# Tuning a nanobody against a bacterial pleckstrin homology domain

The target is a pleckstrin homology domain-containing protein from Actinomycetes. The site of interest combines a loop and the strand that follows it, a second short loop, and helical surface that includes a stretch near the C-terminus.

Target sequence: MIDFSNGSVFKLNPASPQELGPEVGPLLVPGEQVVACFKAMRDFVVFTDKRLIAVNVQGMTGSKKDFTSLPYSKVQAFSIETAGTFDLDAELDLWFSGLGKVRLEFKGNADIRGLGQMIAGYVL

Starting nanobody: EVQLVESGGGLVQPGGSLRLSCAASGFTFSLYIMSWVRQAPGKGLEWVSYISPLGMWTNYADSVKGRFTISRDNSKNTLYLQMNSLRAEDTASYYCARRSRRDLTYDVWGQGTLVTVSS

Folding the sequences together gives this model.
Amino acid sequence: MIDFSNGSVFKLNPASPQELGPEVGPLLVPGEQVVACFKAMRDFVVFTDKRLIAVNVQGMTGSKKDFTSLPYSKVQAFSIETAGTFDLDAELDLWFSGLGKVRLEFKGNADIRGLGQMIAGYVL
Amino acid sequence: EVQLVESGGGLVQPGGSLRLSCAASGFTFSLYIMSWVRQAPGKGLEWVSYISPLGMWTNYADSVKGRFTISRDNSKNTLYLQMNSLRAEDTASYYCARRSRRDLTYDVWGQGTLVTVSS
Repeated sequence: MIDFSNGSVFKLNPASPQELGPEVGPLLVPGEQVVACFKAMRDFVVFTDKRLIAVNVQGMTGSKKDFTSLPYSKVQAFSIETAGTFDLDAELDLWFSGLGKVRLEFKGNADIRGLGQMIAGYVL
Repeated sequence: EVQLVESGGGLVQPGGSLRLSCAASGFTFSLYIMSWVRQAPGKGLEWVSYISPLGMWTNYADSVKGRFTISRDNSKNTLYLQMNSLRAEDTASYYCARRSRRDLTYDVWGQGTLVTVSS
């Protein structure tokens, strides 16, 4: 579960379509399409053409899941922080009015500048 | 002027391969989800595949999964569809389509390129 007061989703790596479980598809509205997916441990962050969906896997068996939808239309501000050297060690912050900040920390081959441009296209 | 122009269709034998191209102009290609949609003779439109703006995500209709590969080259403003192991039921006009960023529809279409799979 995202904690809007203190939360971040750390060390996200790109996830493939095969790694995304079957529960996300039924949550999408007709015509909504996934554009990127990332994972950390058992949790996922799914970017669609309308929203960010945070998937938090709970319990010892992982049978309980929490799906939090964060519409791009409700983003008040966002920021991107890049690392300067060999790997993209980058951050994306999204501020949602009345809810707080969501911080996403990326590892691996994530194109944070491209993600920022894509998010700007949906927010603005 | 916003344009999508498909090419690469033709006649091919079952089991063969074709590569379709779609040249995009008049808009910032890298900001849009792009799709291939096909129409078999006498049938309705069938969605085939889409690719996200950065190419990070792709998805396919079950009927083509494992045989078709969508790709894009944002430096050349070009969308591609590699079609392998072609079957007679793949015979259709193939359209390149741009996804609207404002709603969940396709707002720009190409003229289509015909693919005929016949022995």

Residues are numbered sequentially along each chain, not by an antibody scheme. Every structure and outcome here comes from computation, with no assay behind it. Each variant is compared with its parent, the best design up to that point.

## 1. Would W57V hurt the binder's grip on the target?

No, it is predicted to improve it. With Trp57 in CDR2, the starting nanobody has no reliable placement on the target. Val57 nestles against target Pro17, Val34, Val35 and Ala36, a nonpolar patch that probably suits a compact side chain better than a broad indole. This variant becomes the parent.

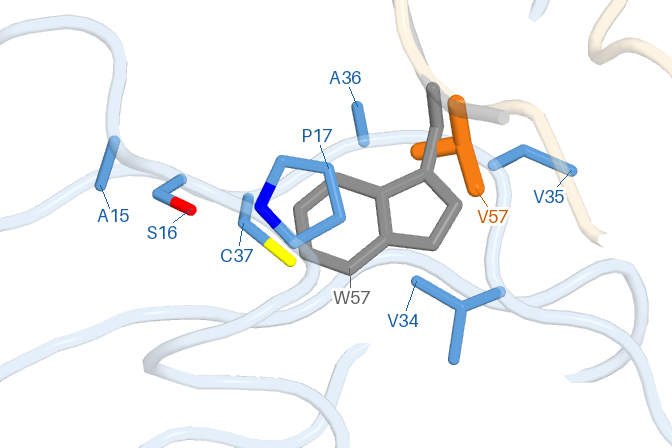
W57V near target Pro17 and Val34 to Ala36, with the old side chain gray, the new one orange and target residues blue. These views use one predicted model apiece and draw its polar contacts as dashes; the text follows the consensus of the predictions, so the two can differ.

## 2. What is the expected binding outcome of R102Q?

Probably diminished binding. Arg102 in CDR3 only grazes target Lys50, yet with glutamine the complex can no longer be modelled with confidence. So faint a contact doesn't explain the decline. Arg102 stays.

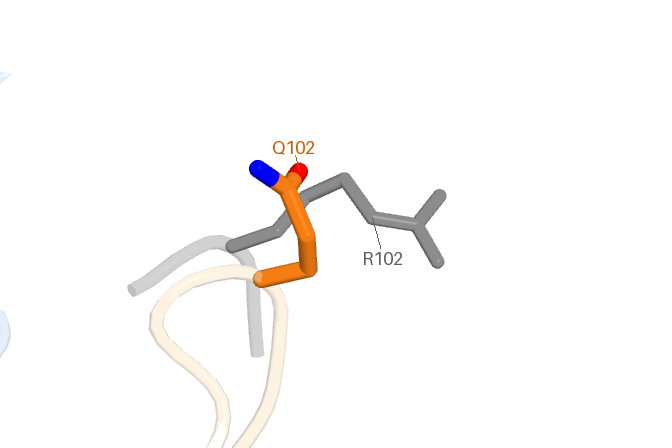
R102Q, with no target residue near enough to be drawn.

## 3. If we introduced V57L, should we expect the binder to improve?

No, expect a steep decline. Val57's fit against target Pro17 and Val34 to Ala36 gives way to an uncertain pose. Leucine is also hydrophobic, but it reaches farther and branches later, which suggests that shape matters here.

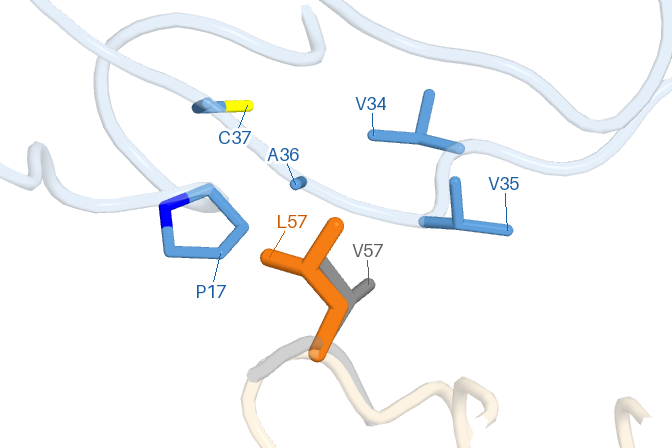
V57L laid onto the parent's pose, near target Pro17 and Val34 to Ala36.

## 4. Does V57M improve predicted binding to the target?

No, it makes it far worse. Methionine is flexible, but it too leaves the nanobody without a dependable pose. Tryptophan, leucine and methionine are all larger than valine, so the target's patch probably has little spare room. Val57 stays.

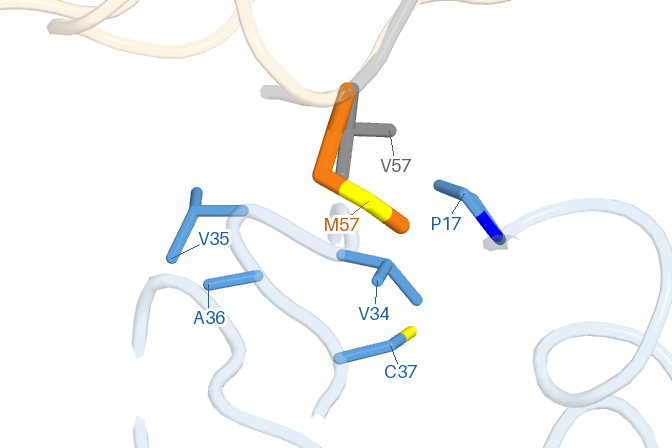
V57M overlaid on the parent's pose, beside target Pro17 and Val34 to Ala36.

## 5. Would Y50V hurt the binder's grip on the target?

Yes, it is predicted to weaken binding greatly. Tyr50 in CDR2 rests against target Gln33 and hydrogen-bonds to the backbone of target Val34. Valine has neither the reach nor a polar group to do the same, which may be why no convincing pose emerges.

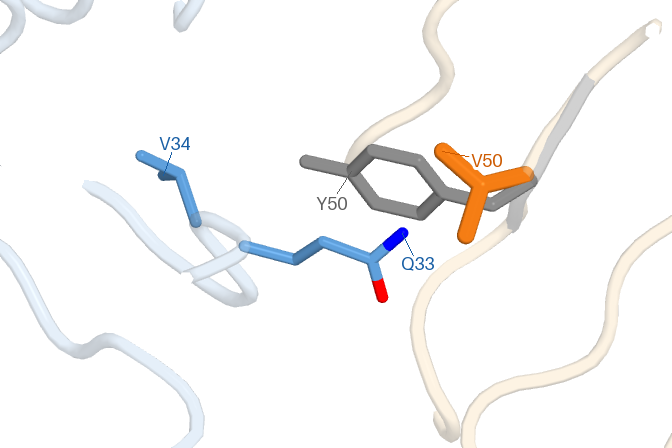
Y50V laid onto the parent's pose, near target Gln33 and Val34.

## 6. What is the expected binding outcome of S52Y?

Probably much diminished binding. Ser52 in CDR2 sits against target Val35 and hydrogen-bonds to its backbone. With tyrosine, the placement becomes unreliable. Both residues carry a hydroxyl, but the ring is likely too bulky for such a close approach to the strand.

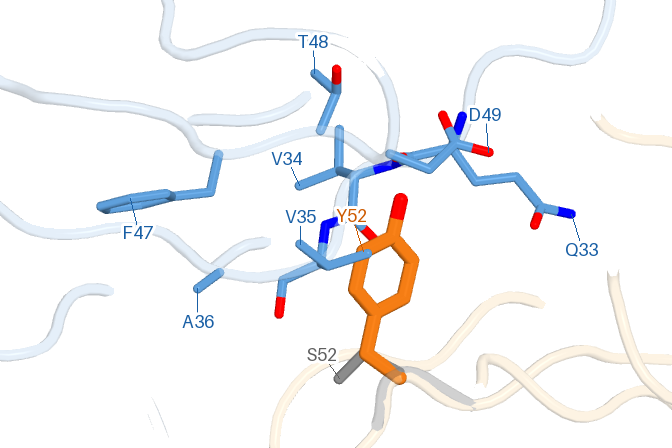
S52Y overlaid on the parent's pose, near target Gln33 to Ala36 and Phe47 to Asp49.

## 7. If we introduced R101L, should we expect the binder to improve?

Yes, a large improvement is expected. Arg101 in CDR3 touches target Gly121 and hydrogen-bonds to its backbone. Leu101 gives up that bond but lies against both Gly121 and Tyr122, while the binder's neighboring Arg102 gains hydrogen bonds to the backbones of both.

This suggests a better division of labor: leucine covers nonpolar surface, and arginine meets the carbonyls that tend to be exposed at a helix's end. The new parent carries W57V + R101L.

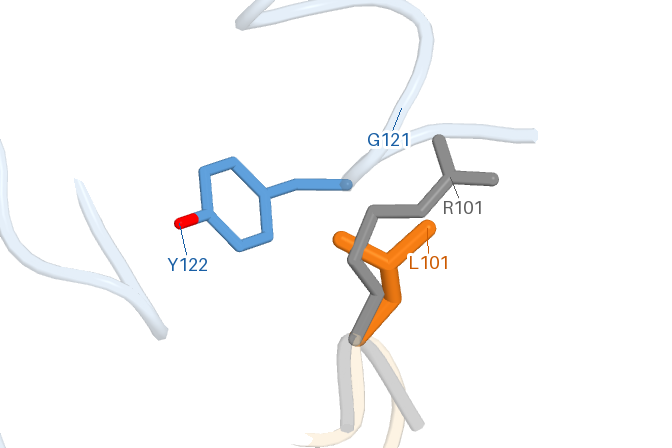
R101L beside target Gly121 and Tyr122.

## 8. Does L101D improve predicted binding to the target?

No, it makes it far worse. Leu101's contact with target Gly121 and Tyr122 is replaced by an unresolved pose. Aspartate offers less nonpolar surface than leucine or arginine, and its negative charge is probably unwelcome near backbone carbonyls. Leu101 stays.

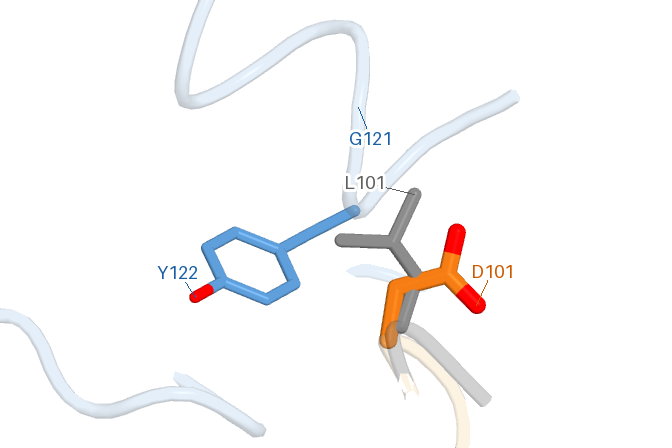
L101D laid onto the parent's pose, next to target Gly121 and Tyr122.

## 9. Would L54H hurt the binder's grip on the target?

Yes, binding is predicted to weaken sharply. Leu54 in CDR2 leans on Gly114, Leu115 and Met118 of the target's helix. His54 still touches Gly114 and adds hydrogen bonds to its backbone and to target Gln117, but it loses Leu115 and Met118. The new polar contacts apparently cannot repay the lost hydrophobic ones.

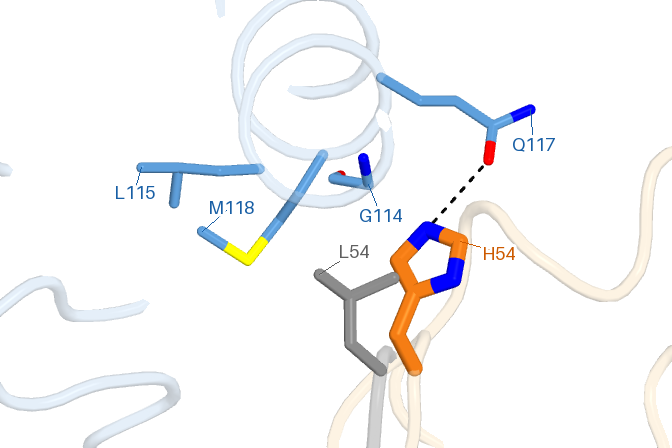
L54H near target Gly114, Leu115, Gln117 and Met118.

## 10. What is the expected binding outcome of Y50K?

Probably much diminished binding. Lysine is long and can donate hydrogen bonds, yet no trustworthy pose replaces the one in which Tyr50 meets target Gln33 and Val34. Together with Y50V, this points to a need for the rigid ring and its hydroxyl.

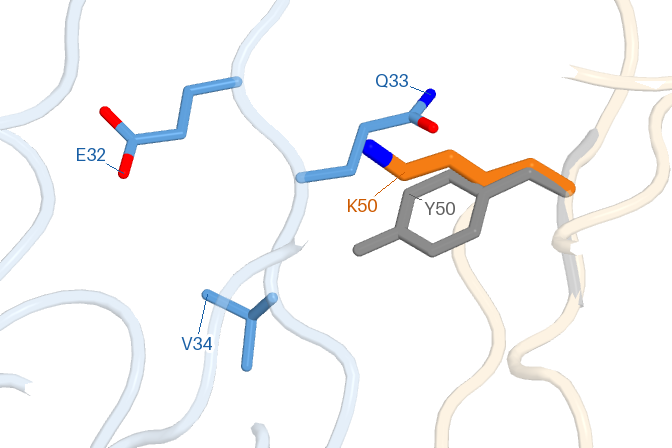
Y50K overlaid on the parent's pose, near target Glu32, Gln33 and Val34.

## 11. If we introduced S52K, should we expect the binder to improve?

No, expect a large decline. The model cannot place this variant confidently, so nothing clearly replaces Ser52's hydrogen bond to target Val35. Lysine and tyrosine differ in chemistry but both far exceed serine in size, making crowding the likeliest shared cause.

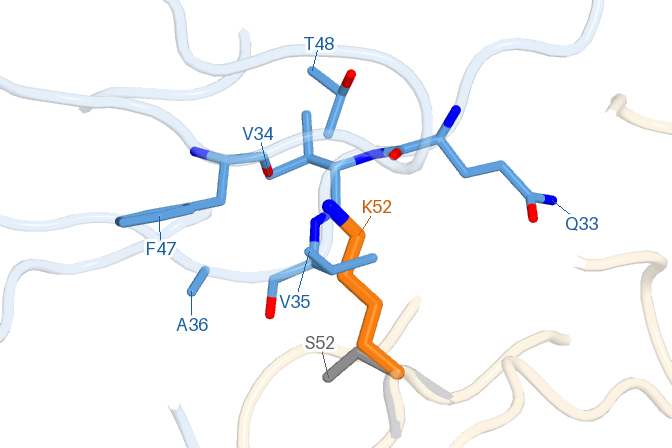
S52K laid onto the parent's pose, near target Gln33 to Ala36, Phe47 and Thr48.

## 12. Does I33T improve predicted binding to the target?

No, it makes it much worse. The binder's Ile33, in CDR1, presses against target Gln33, Val35 and Asp49. Thr33 merely brushes target Gln33, Val35 and Tyr122. Threonine keeps the early branch but is smaller and more polar, so it probably underfills the space.

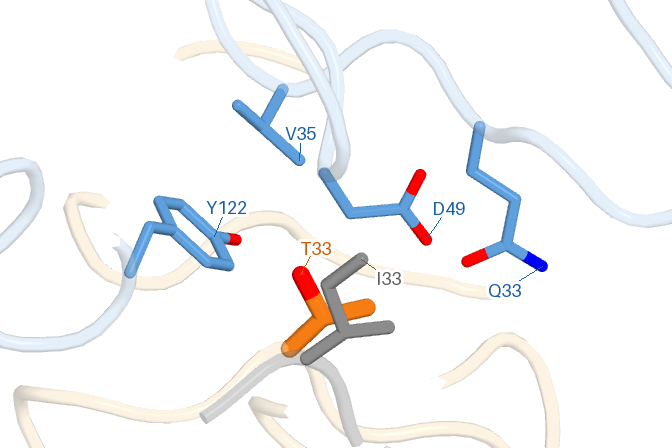
I33T among target Gln33, Val35, Asp49 and Tyr122.

## 13. Would R99K hurt the binder's grip on the target?

No, it is predicted to improve it greatly. Arg99 in CDR3 forms a salt bridge with target Asp49, hydrogen-bonds to the backbone of target Gly31 and lies against target Gln33. Lys99 keeps all of this and adds a hydrogen bond to Gln33. Its compact ammonium group may fit among these partners better than arginine's wide, flat tip. The parent is now W57V + R101L + R99K.

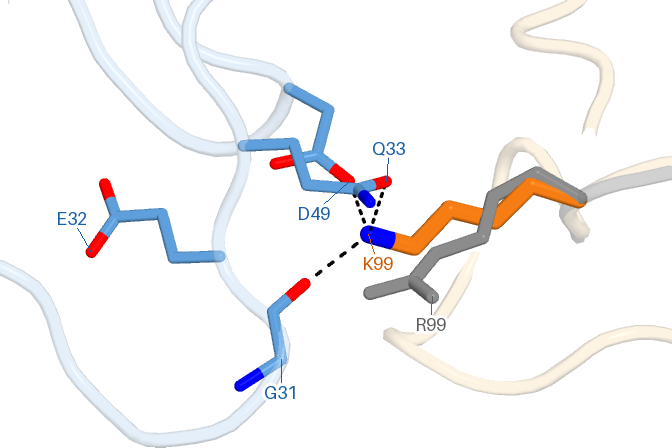
R99K near target Gly31, Glu32, Gln33 and Asp49.

## 14. What is the expected binding outcome of P53I?

Probably much diminished binding. Pro53 in CDR2 touches both Val35 on the target's strand and Met118 on its helix. With isoleucine, the pose is no longer certain. Proline's compact ring may fit this junction better, or its rigidity may hold CDR2 in shape.

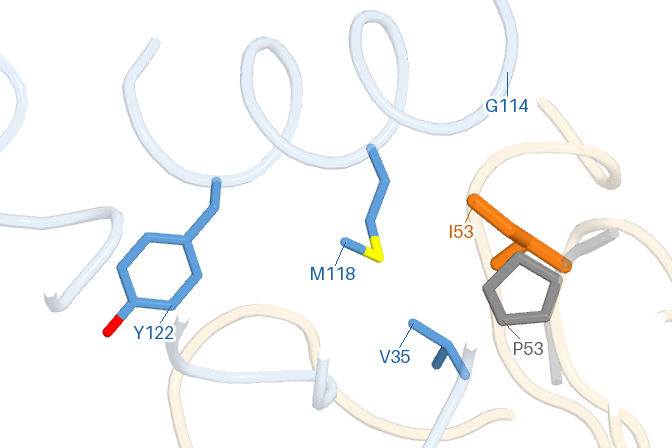
P53I near target Val35, Gly114, Met118 and Tyr122.

## 15. If we introduced L54F, should we expect the binder to improve?

No, expect a decline. Of Leu54's partners on the target, Phe54 keeps Gly114 but loses Leu115 and Met118. The binder's Met56 also loses touch with target Phe38. Histidine gave up the same helix contacts, so a flat ring seems to fit less well than leucine, even when it is hydrophobic.

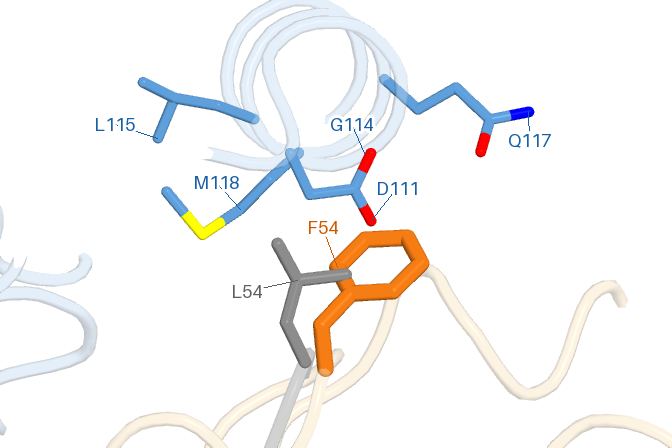
L54F near target Asp111, Gly114, Leu115, Gln117 and Met118.

## 16. Does I33L improve predicted binding to the target?

No, it's roughly neutral. In this parent, the binder's Ile33 contacts target Val35 and Asp49, whereas Leu33 contacts target Gln33 instead. Set beside I33T, this suggests that hydrophobic bulk matters more here than the exact partners. Ile33 is retained.

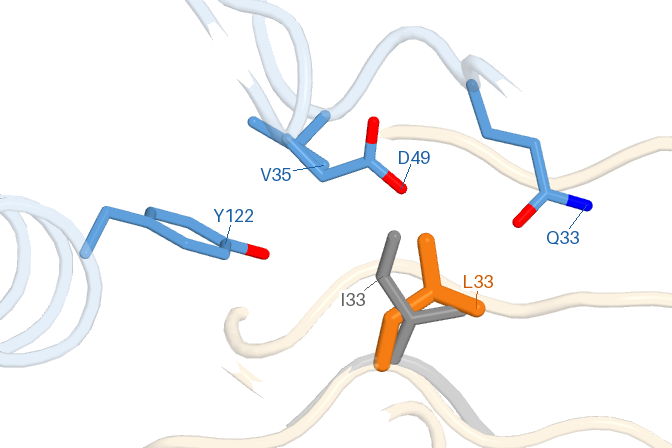
I33L among target Gln33, Val35, Asp49 and Tyr122.

## What this target wants from a binder

The best design is W57V + R99K + R101L. It has a confidently modelled interface and is predicted to bind far better than the starting nanobody.

Final sequence: EVQLVESGGGLVQPGGSLRLSCAASGFTFSLYIMSWVRQAPGKGLEWVSYISPLGMVTNYADSVKGRFTISRDNSKNTLYLQMNSLRAEDTASYYCARKSLRDLTYDVWGQGTLVTVSS

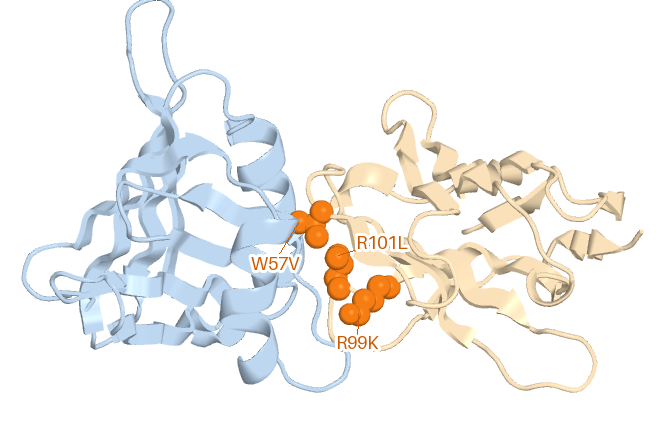
The final complex, with the target pale blue, the binder pale orange and the side chains that differ from the start as orange spheres.

In CDR2, the predictions favor a close fit along the target's strand: compact Val57 on the nonpolar patch, with Tyr50 and small Ser52 hydrogen-bonding to the backbone. Pro53 spans strand and helix, and aliphatic Leu54 covers target Leu115 and Met118. In CDR1, they favor isoleucine or leucine at position 33.

In CDR3, they favor Lys99 among target Gly31, Gln33 and Asp49, hydrophobic Leu101 against target Gly121 and Tyr122, and Arg102 bonding to the backbone of that same pair. The binder's Leu31, Met56, Leu104 and Tyr106 also contact the target, but were never varied.

The predictions argue against larger side chains at binder positions 52 and 57, rings at 54, and replacing Tyr50, Pro53 or Arg102. They also disfavor a small polar residue at 33 and a negative charge at 101. An extra hydrogen bond looks most useful when the surrounding contacts survive.